# A nanobody against ribosomal silencing factor RsfS

The nanobody covers a surface of RsfS from Chloroflexota where strands bearing aromatic, aliphatic and acidic side chains lie between exposed loops and a largely hydrophobic helical patch. All structures here are computed, and the effects on binding are predictions that no experiment has tested.

Target sequence: MQNSTTFARHLVELVADKQAEDIVLLELAKVSVLADYFIMATANSERQIKAITDYAQAESAKDDRKALHVEGDTNSGWVLLDYGDVVLHVMSPTQRAYYRLEDLWRQAPMLLKIQ

Starting nanobody: QVQLVESGGGPVEAGGSLRLSCAASGRTVGFYVFAWFRQAPGKEREFLSVLSGSSGRTSIADSVKGRFTMSRDPAKITVYLQMNGLKPEDTAVYYCAAVLLPLALNSDEASSYDDWGQGTQVTVSS

A model of the two together, with the target as the first chain:
């Protein structure tokens, strides 16, 4: 099983491969007990949200990383893949702009940002 | 939004144990972080414990460490606070609170939580 940092960076690569936009990697471990990393990514359609989340799950399973929970749904504009240590958020532009998670978690180091 | 209902409070003798339950309804627990707080008469709400509904990651306040344990059921629709070695100073109204995991900034502060139960009274007699 990959360590949390390597896995988080791999998840960033996977969502980028499926052309997610505005990808941000936050190191939550410095400010929270609840997770070590958050990844936020924007997808422009329900179909793209599904494609990204299906791909991330399929590829992470090859590394023995199964999501503990998959929450939300594509028609809500927010799907959450919680691996325990790493939490991936795939969001519509509307949900991304509404919640502004990187602003909320401003105290957490931003390790990576991909437009 | 999640609705929360606490139960399991009541009178107990000093040194005794109680298990509080918090039933969550609405969305699945995988989106939510849950916390227990308590409030004694004339005091501010005190953080006791936090737990991620999804991962089960948890933390407990130093003041009750070793005596209180937070947990969840496998279906993750109910969270618990197991309280052992109860003392008269544990007498308070106990509250369950919840917030979406992505929004759980400063998880030991009451202001971080959007949804609250009505509370359950615990009274510890000497």

Numbering runs sequentially along each chain, without an antibody scheme. Edits always refer to the binder, and each is made on the running best, initially the starting design.

## Trial 1: T28P + P102R

T28 in CDR1 grazes target E71. P102 in CDR3 nestles against target W78, L80, H89 and L101, and its backbone hydrogen-bonds to W105. The predicted effect is strongly negative.

Proline 28 makes no lasting contact. Arginine 102 forms a salt bridge with E71 but keeps only W78 of the old partners, and neighboring hydrophobic contacts disappear. The charge pair probably cannot repay the lost packing, though T28P may contribute.

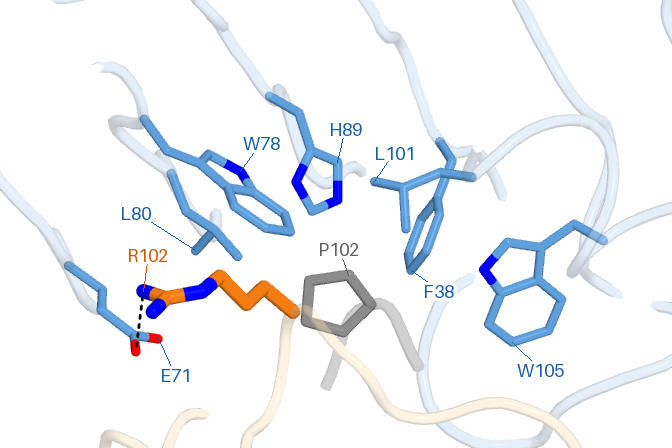
P102R beside target E71, W78, L80, H89 and W105, with the old side chain gray, the new one orange and target residues blue. In every panel, a dashed line is a polar contact in that particular model; a bond that most other predictions lack is treated as absent in the text.

## Trial 2: G30D + S54V

G30 lies lightly against target H69 and E71, while S54 in CDR2 hydrogen-bonds to H69 and D82. The pair comes out far behind in the prediction.

No reliable placement emerges for the binder. Valine lacks the hydroxyl that suits D82, and aspartate brings negative charge near E71, so either could be responsible.

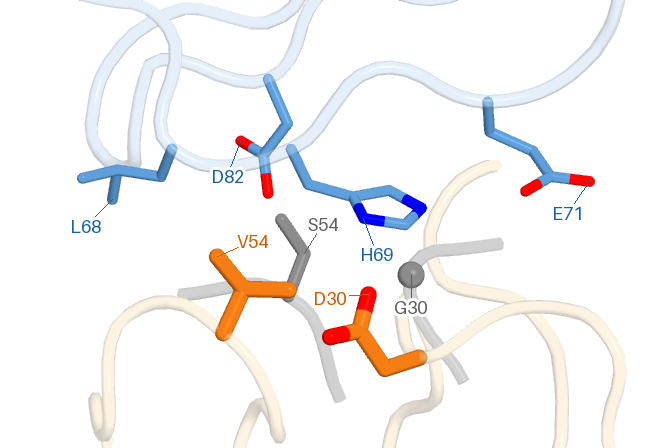
S54V and G30D with target L68, H69, E71 and D82.

## Trial 3: G30D + S55T

G30 skims target H69 and E71, and S55 brushes L34, L68, D82 and G84. The predicted effect is negative.

Aspartate 30 meets H69 and threonine 55 meets G84, but binder S54 loses packing with D82, and binder R57 with L34 and A35. A second setback with G30D suggests a poor fit for an acid beside E71, without isolating it.

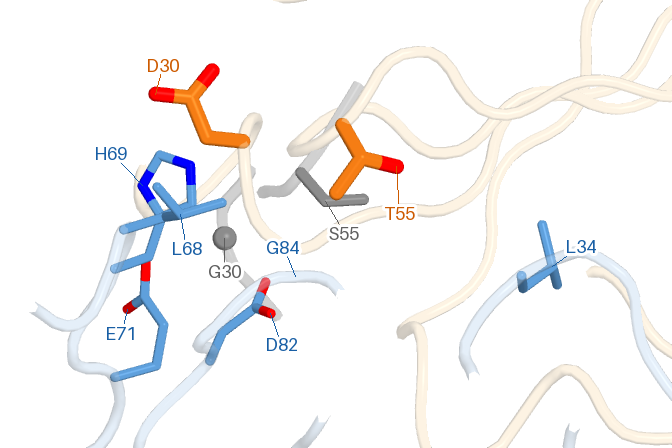
S55T and G30D with target L34, H69, E71, D82 and G84.

## Trial 4: L101P + L105D

Both leucines belong to CDR3: L101 rests against target L34 and V87, and L105 against W105. This variant falls far behind in the prediction.

The binding geometry becomes uncertain. Proline constrains the backbone and aspartate puts charge against an aromatic ring, both plausible costs at a hydrophobic interface.

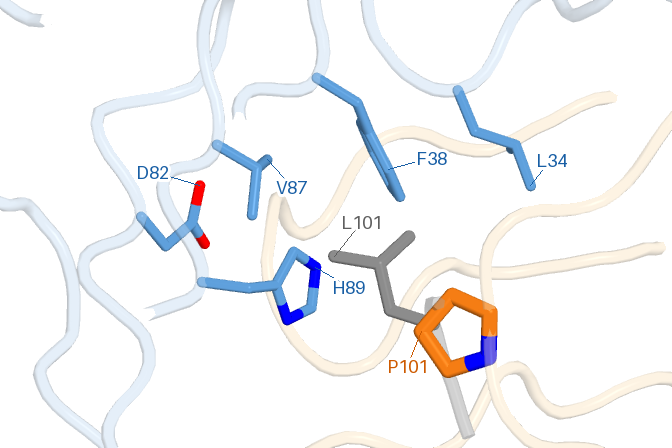
L101P with target L34, F38, D82, V87 and H89.

## Trial 5: S52T + L101T

S52 in CDR2 has marginal contact with target L34 and D82, while binder L101 touches L34 and V87. The predicted effect is large and negative.

Threonine 52 reaches L34, and binder L100 gains target Y99, but threonine 101 only skims W105. The shorter, more polar side chain probably leaves leucine's hydrophobic space unfilled.

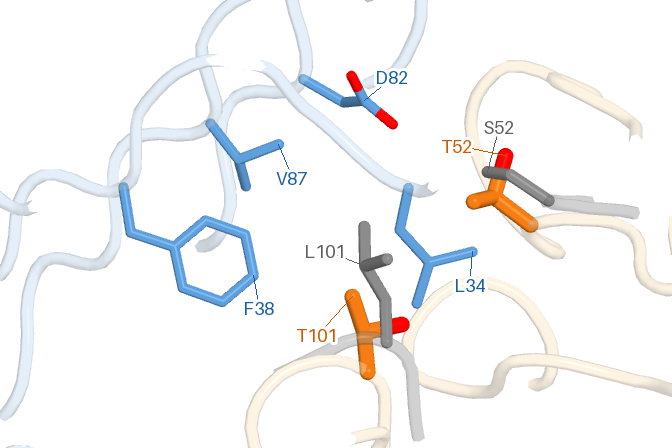
L101T and S52T with target L34, F38, D82 and V87.

## Trial 6: G30I + L101M

G30 borders target H69 and E71, and binder L101 leans on L34 and V87. Together the edits come out far behind in the prediction.

The modeled complex is too uncertain to assign contacts. Methionine preserves hydrophobicity but changes shape, while isoleucine adds bulk where glycine may allow a tight turn.

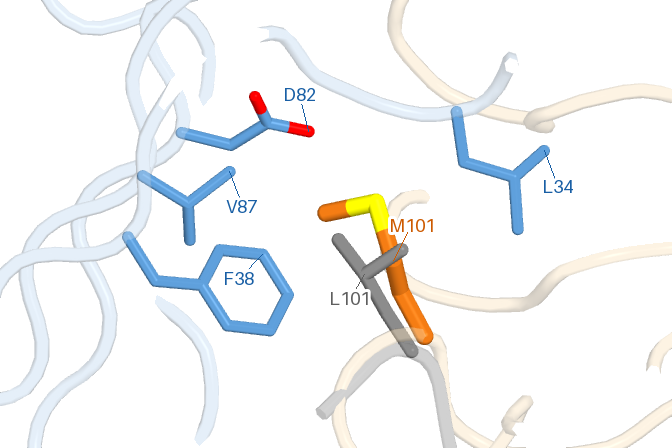
L101M with target L34, F38, D82 and V87.

## Trial 7: P102T + L105V

P102 sits among target W78, L80, H89 and L101, with a backbone hydrogen bond to W105, which binder L105 also touches. The predicted effect is positive, and this becomes the running best.

Threonine 102 gives up L80, keeps the other partners and adds a hydrogen bond to H89. Valine 105 contacts both L104 and W105. Elsewhere, binder T28 and S55 settle against E71 and G84, while packing with target D82, V87 and Y99 is reduced. The new bond and a more compact residue at 105 may both help.

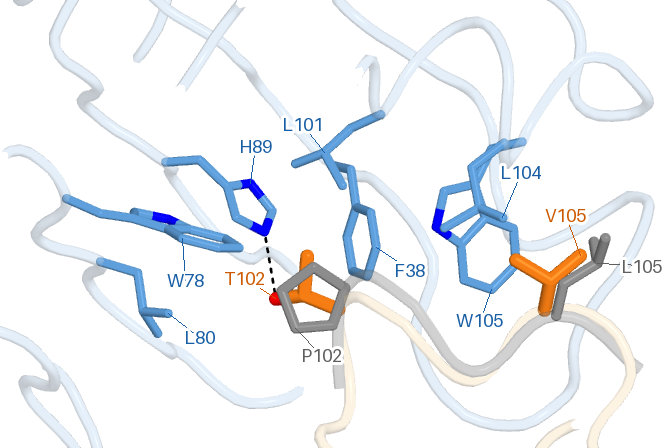
P102T and L105V with target W78, H89, L101, L104 and W105.

## Trial 8: S52F + V105Y

S52 just reaches target L34, and V105 fits against L104 and W105. The prediction puts the variant far behind the running best.

The binder has no dependable modeled position. Both edits introduce large rings in place of small side chains, so crowding is a reasonable guess.

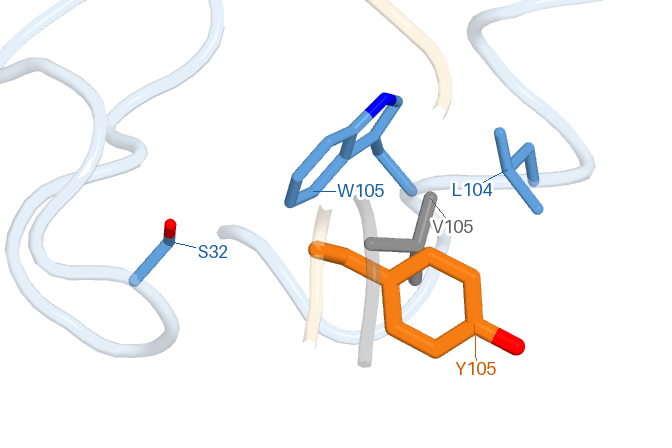
V105Y with target S32, L104 and W105.

## Trial 9: S55T + V105A

S55 now touches target G84, while V105 touches L104 and W105. The pair comes out ahead in the prediction and is carried forward as the running best.

Both new residues keep those partners, and binder R57 shifts its packing from target L34 to V33. The contacts hardly explain the gain, though alanine may let CDR3 sit more comfortably. S55T is evidently tolerable here, adding to the suspicion of G30D in trial 3.

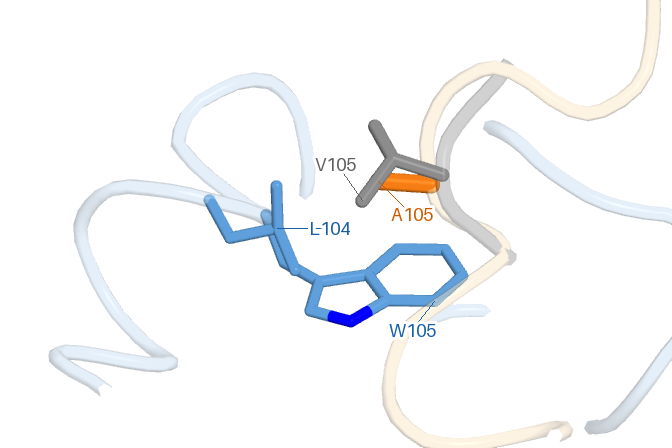
V105A with target L104 and W105.

## Trial 10: L51T + A105M

L51 in CDR2 grazes target L34, and A105 lies against L104 and W105. The predicted effect is sharply negative.

Threonine 51 remains peripheral, while methionine 105 extends its contacts to V31 and Q107. Touching more residues does not ensure a better fit: methionine may strain the loop, or losing L51 may disturb the nanobody's own packing.

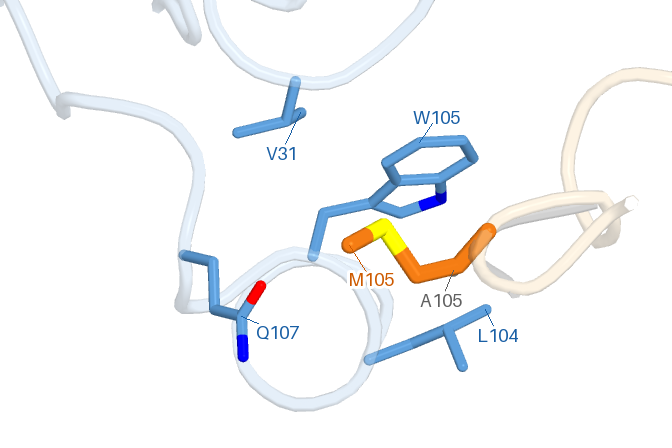
A105M with target V31, L104, W105 and Q107.

## Trial 11: V33P + S59L

Binder V33 in CDR1 contacts target L34, and S59 in CDR2 brushes target V33. The variant comes out behind in the prediction.

Proline retains L34, leucine settles against target V33, and binder F31 and S52 gain H69 and L34, respectively. However, binder R57 loses its hydrogen bond to the backbone of target V33, which may outweigh the added packing.

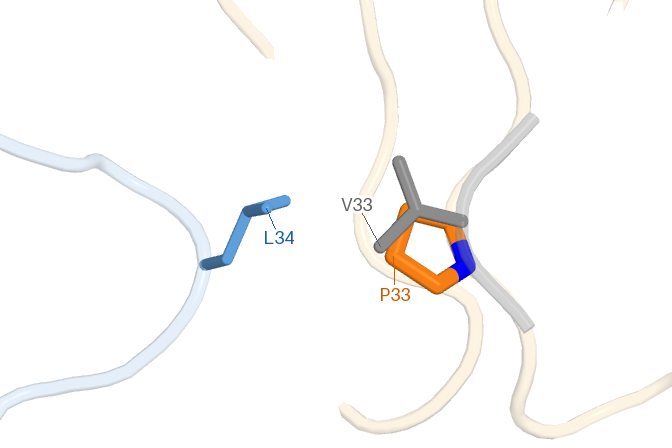
V33P with target L34.

## Trial 12: R57P + T58H

R57 lies against target V33, hydrogen-bonds to its backbone and forms a salt bridge with D36. T58 has only slight contact with that valine. The predicted effect is heavily negative.

No trustworthy binding arrangement results. Proline can supply neither of arginine's polar interactions, making it the likelier cause, although T58H is not tested separately.

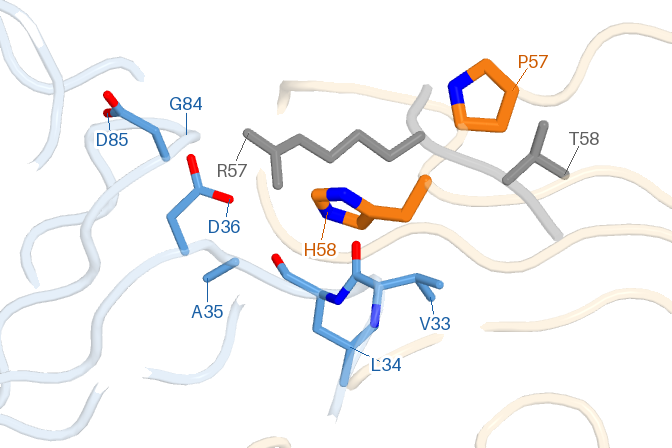
R57P and T58H with target V33, L34, A35 and D36.

## Trial 13: S52T + L101V

S52 lightly touches target L34, against which binder L101 is seated. The prediction leaves this pair far behind.

Threonine 52 again reaches L34, while valine 101 loses it and only grazes F38 and W105. Valine is nonpolar yet fares poorly like threonine, suggesting that reach matters at 101. Both trials include S52T, however, which could also explain them.

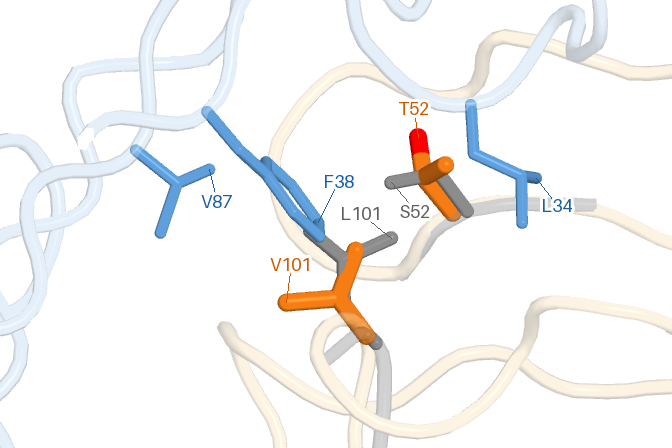
L101V and S52T with target L34, F38 and V87.

## Trial 14: S54H + S59R

S54 hydrogen-bonds to target D82, and S59 skims target V33. The predicted effect is negative.

Histidine keeps the bond and adds packing with L68, H69 and D82, while arginine 59 stays marginal. These contacts do not account for the decline.

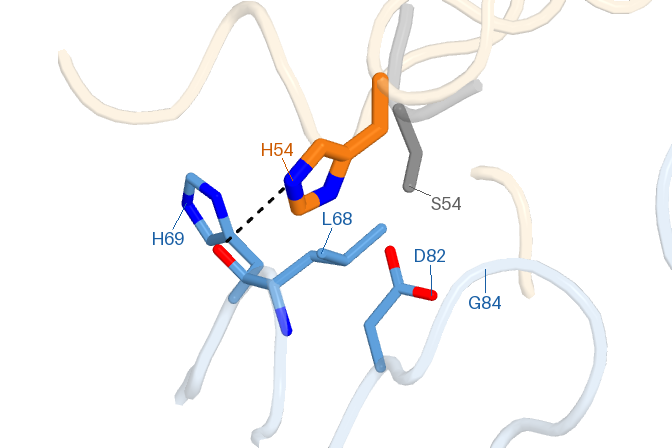
S54H with target L68, H69, D82 and G84.

## Trial 15: L101I + A105M

Binder L101 contacts target L34, and A105 contacts L104 and W105. The combination trails far behind in the prediction.

Isoleucine preserves the L34 contact, and methionine again extends to Q107. A second large setback with A105M points toward excess bulk at 105, though isoleucine's different branching may also cost something.

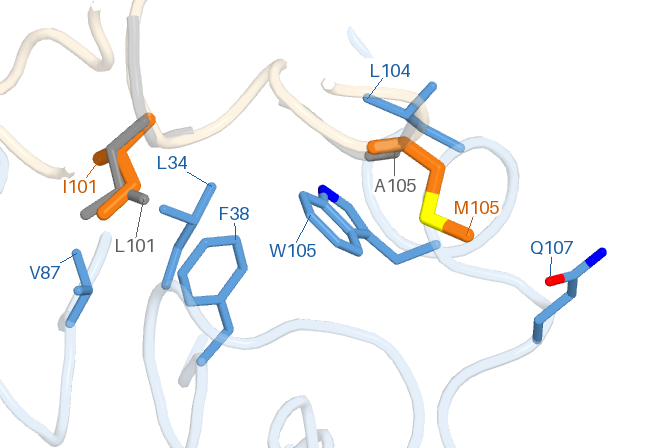
A105M and L101I with target L34, L104, W105 and Q107.

## Trial 16: S52Y + L103S

S52 sits at the edge of target L34, and L103 in CDR3 rests on L104. The predicted effect is strongly negative.

The binder's placement is again unresolved. Tyrosine may crowd the L34 loop, while serine removes hydrophobic surface facing the helix.

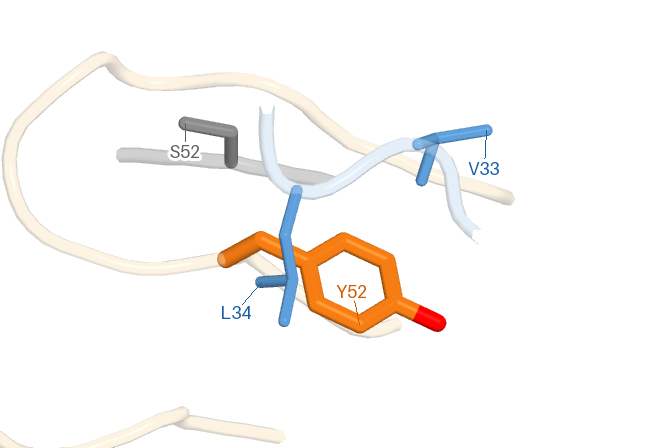
S52Y with target V33 and L34.

## What this surface asks of a binder

The best design overall comes from trial 9 and carries S55T + P102T + L105A relative to the start. It comes out far ahead of the starting nanobody in the prediction, with a confidently modeled interface.

Final nanobody: QVQLVESGGGPVEAGGSLRLSCAASGRTVGFYVFAWFRQAPGKEREFLSVLSGSTGRTSIADSVKGRFTMSRDPAKITVYLQMNGLKPEDTAVYYCAAVLLTLAANSDEASSYDDWGQGTQVTVSS

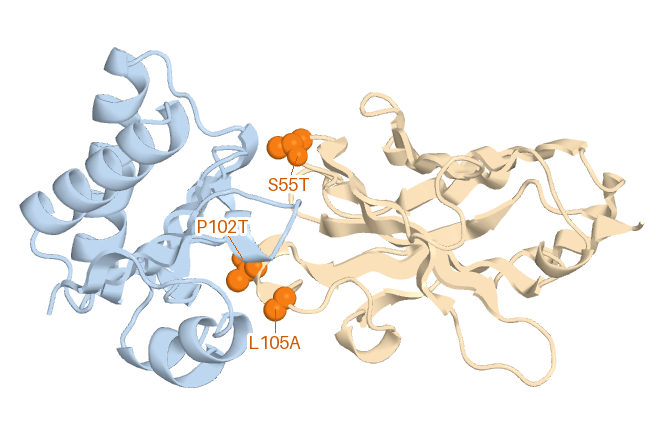
The final complex, with the target pale blue, the binder pale orange and side chains that differ from the start as orange spheres.

Because every trial pairs edits, the preferences at single positions are inferences. In CDR3, the predictions favor leucine at 101 against target L34, leucine at 103 against L104, and a small nonpolar residue at 105 beside L104 and W105. At 102 they favor threonine, which fits against target W78 and L101 while hydrogen-bonding to H89 and, through its backbone, to W105.

In CDR2, they favor serine at 54 for target D82, threonine at 55 beside G84, and arginine at 57 for D36 and the backbone of target V33. CDR1 completes the interface with F31 against target E71, L80 and D82, and binder V33 against L34.

The predictions disfavor designs that replace G30, enlarge S52, alter binder L101, or put bulk or negative charge at 105. Extra contacts alone do not bring a predicted gain: compact side chains that preserve the existing packing and hydrogen bonds appear to suit this surface best.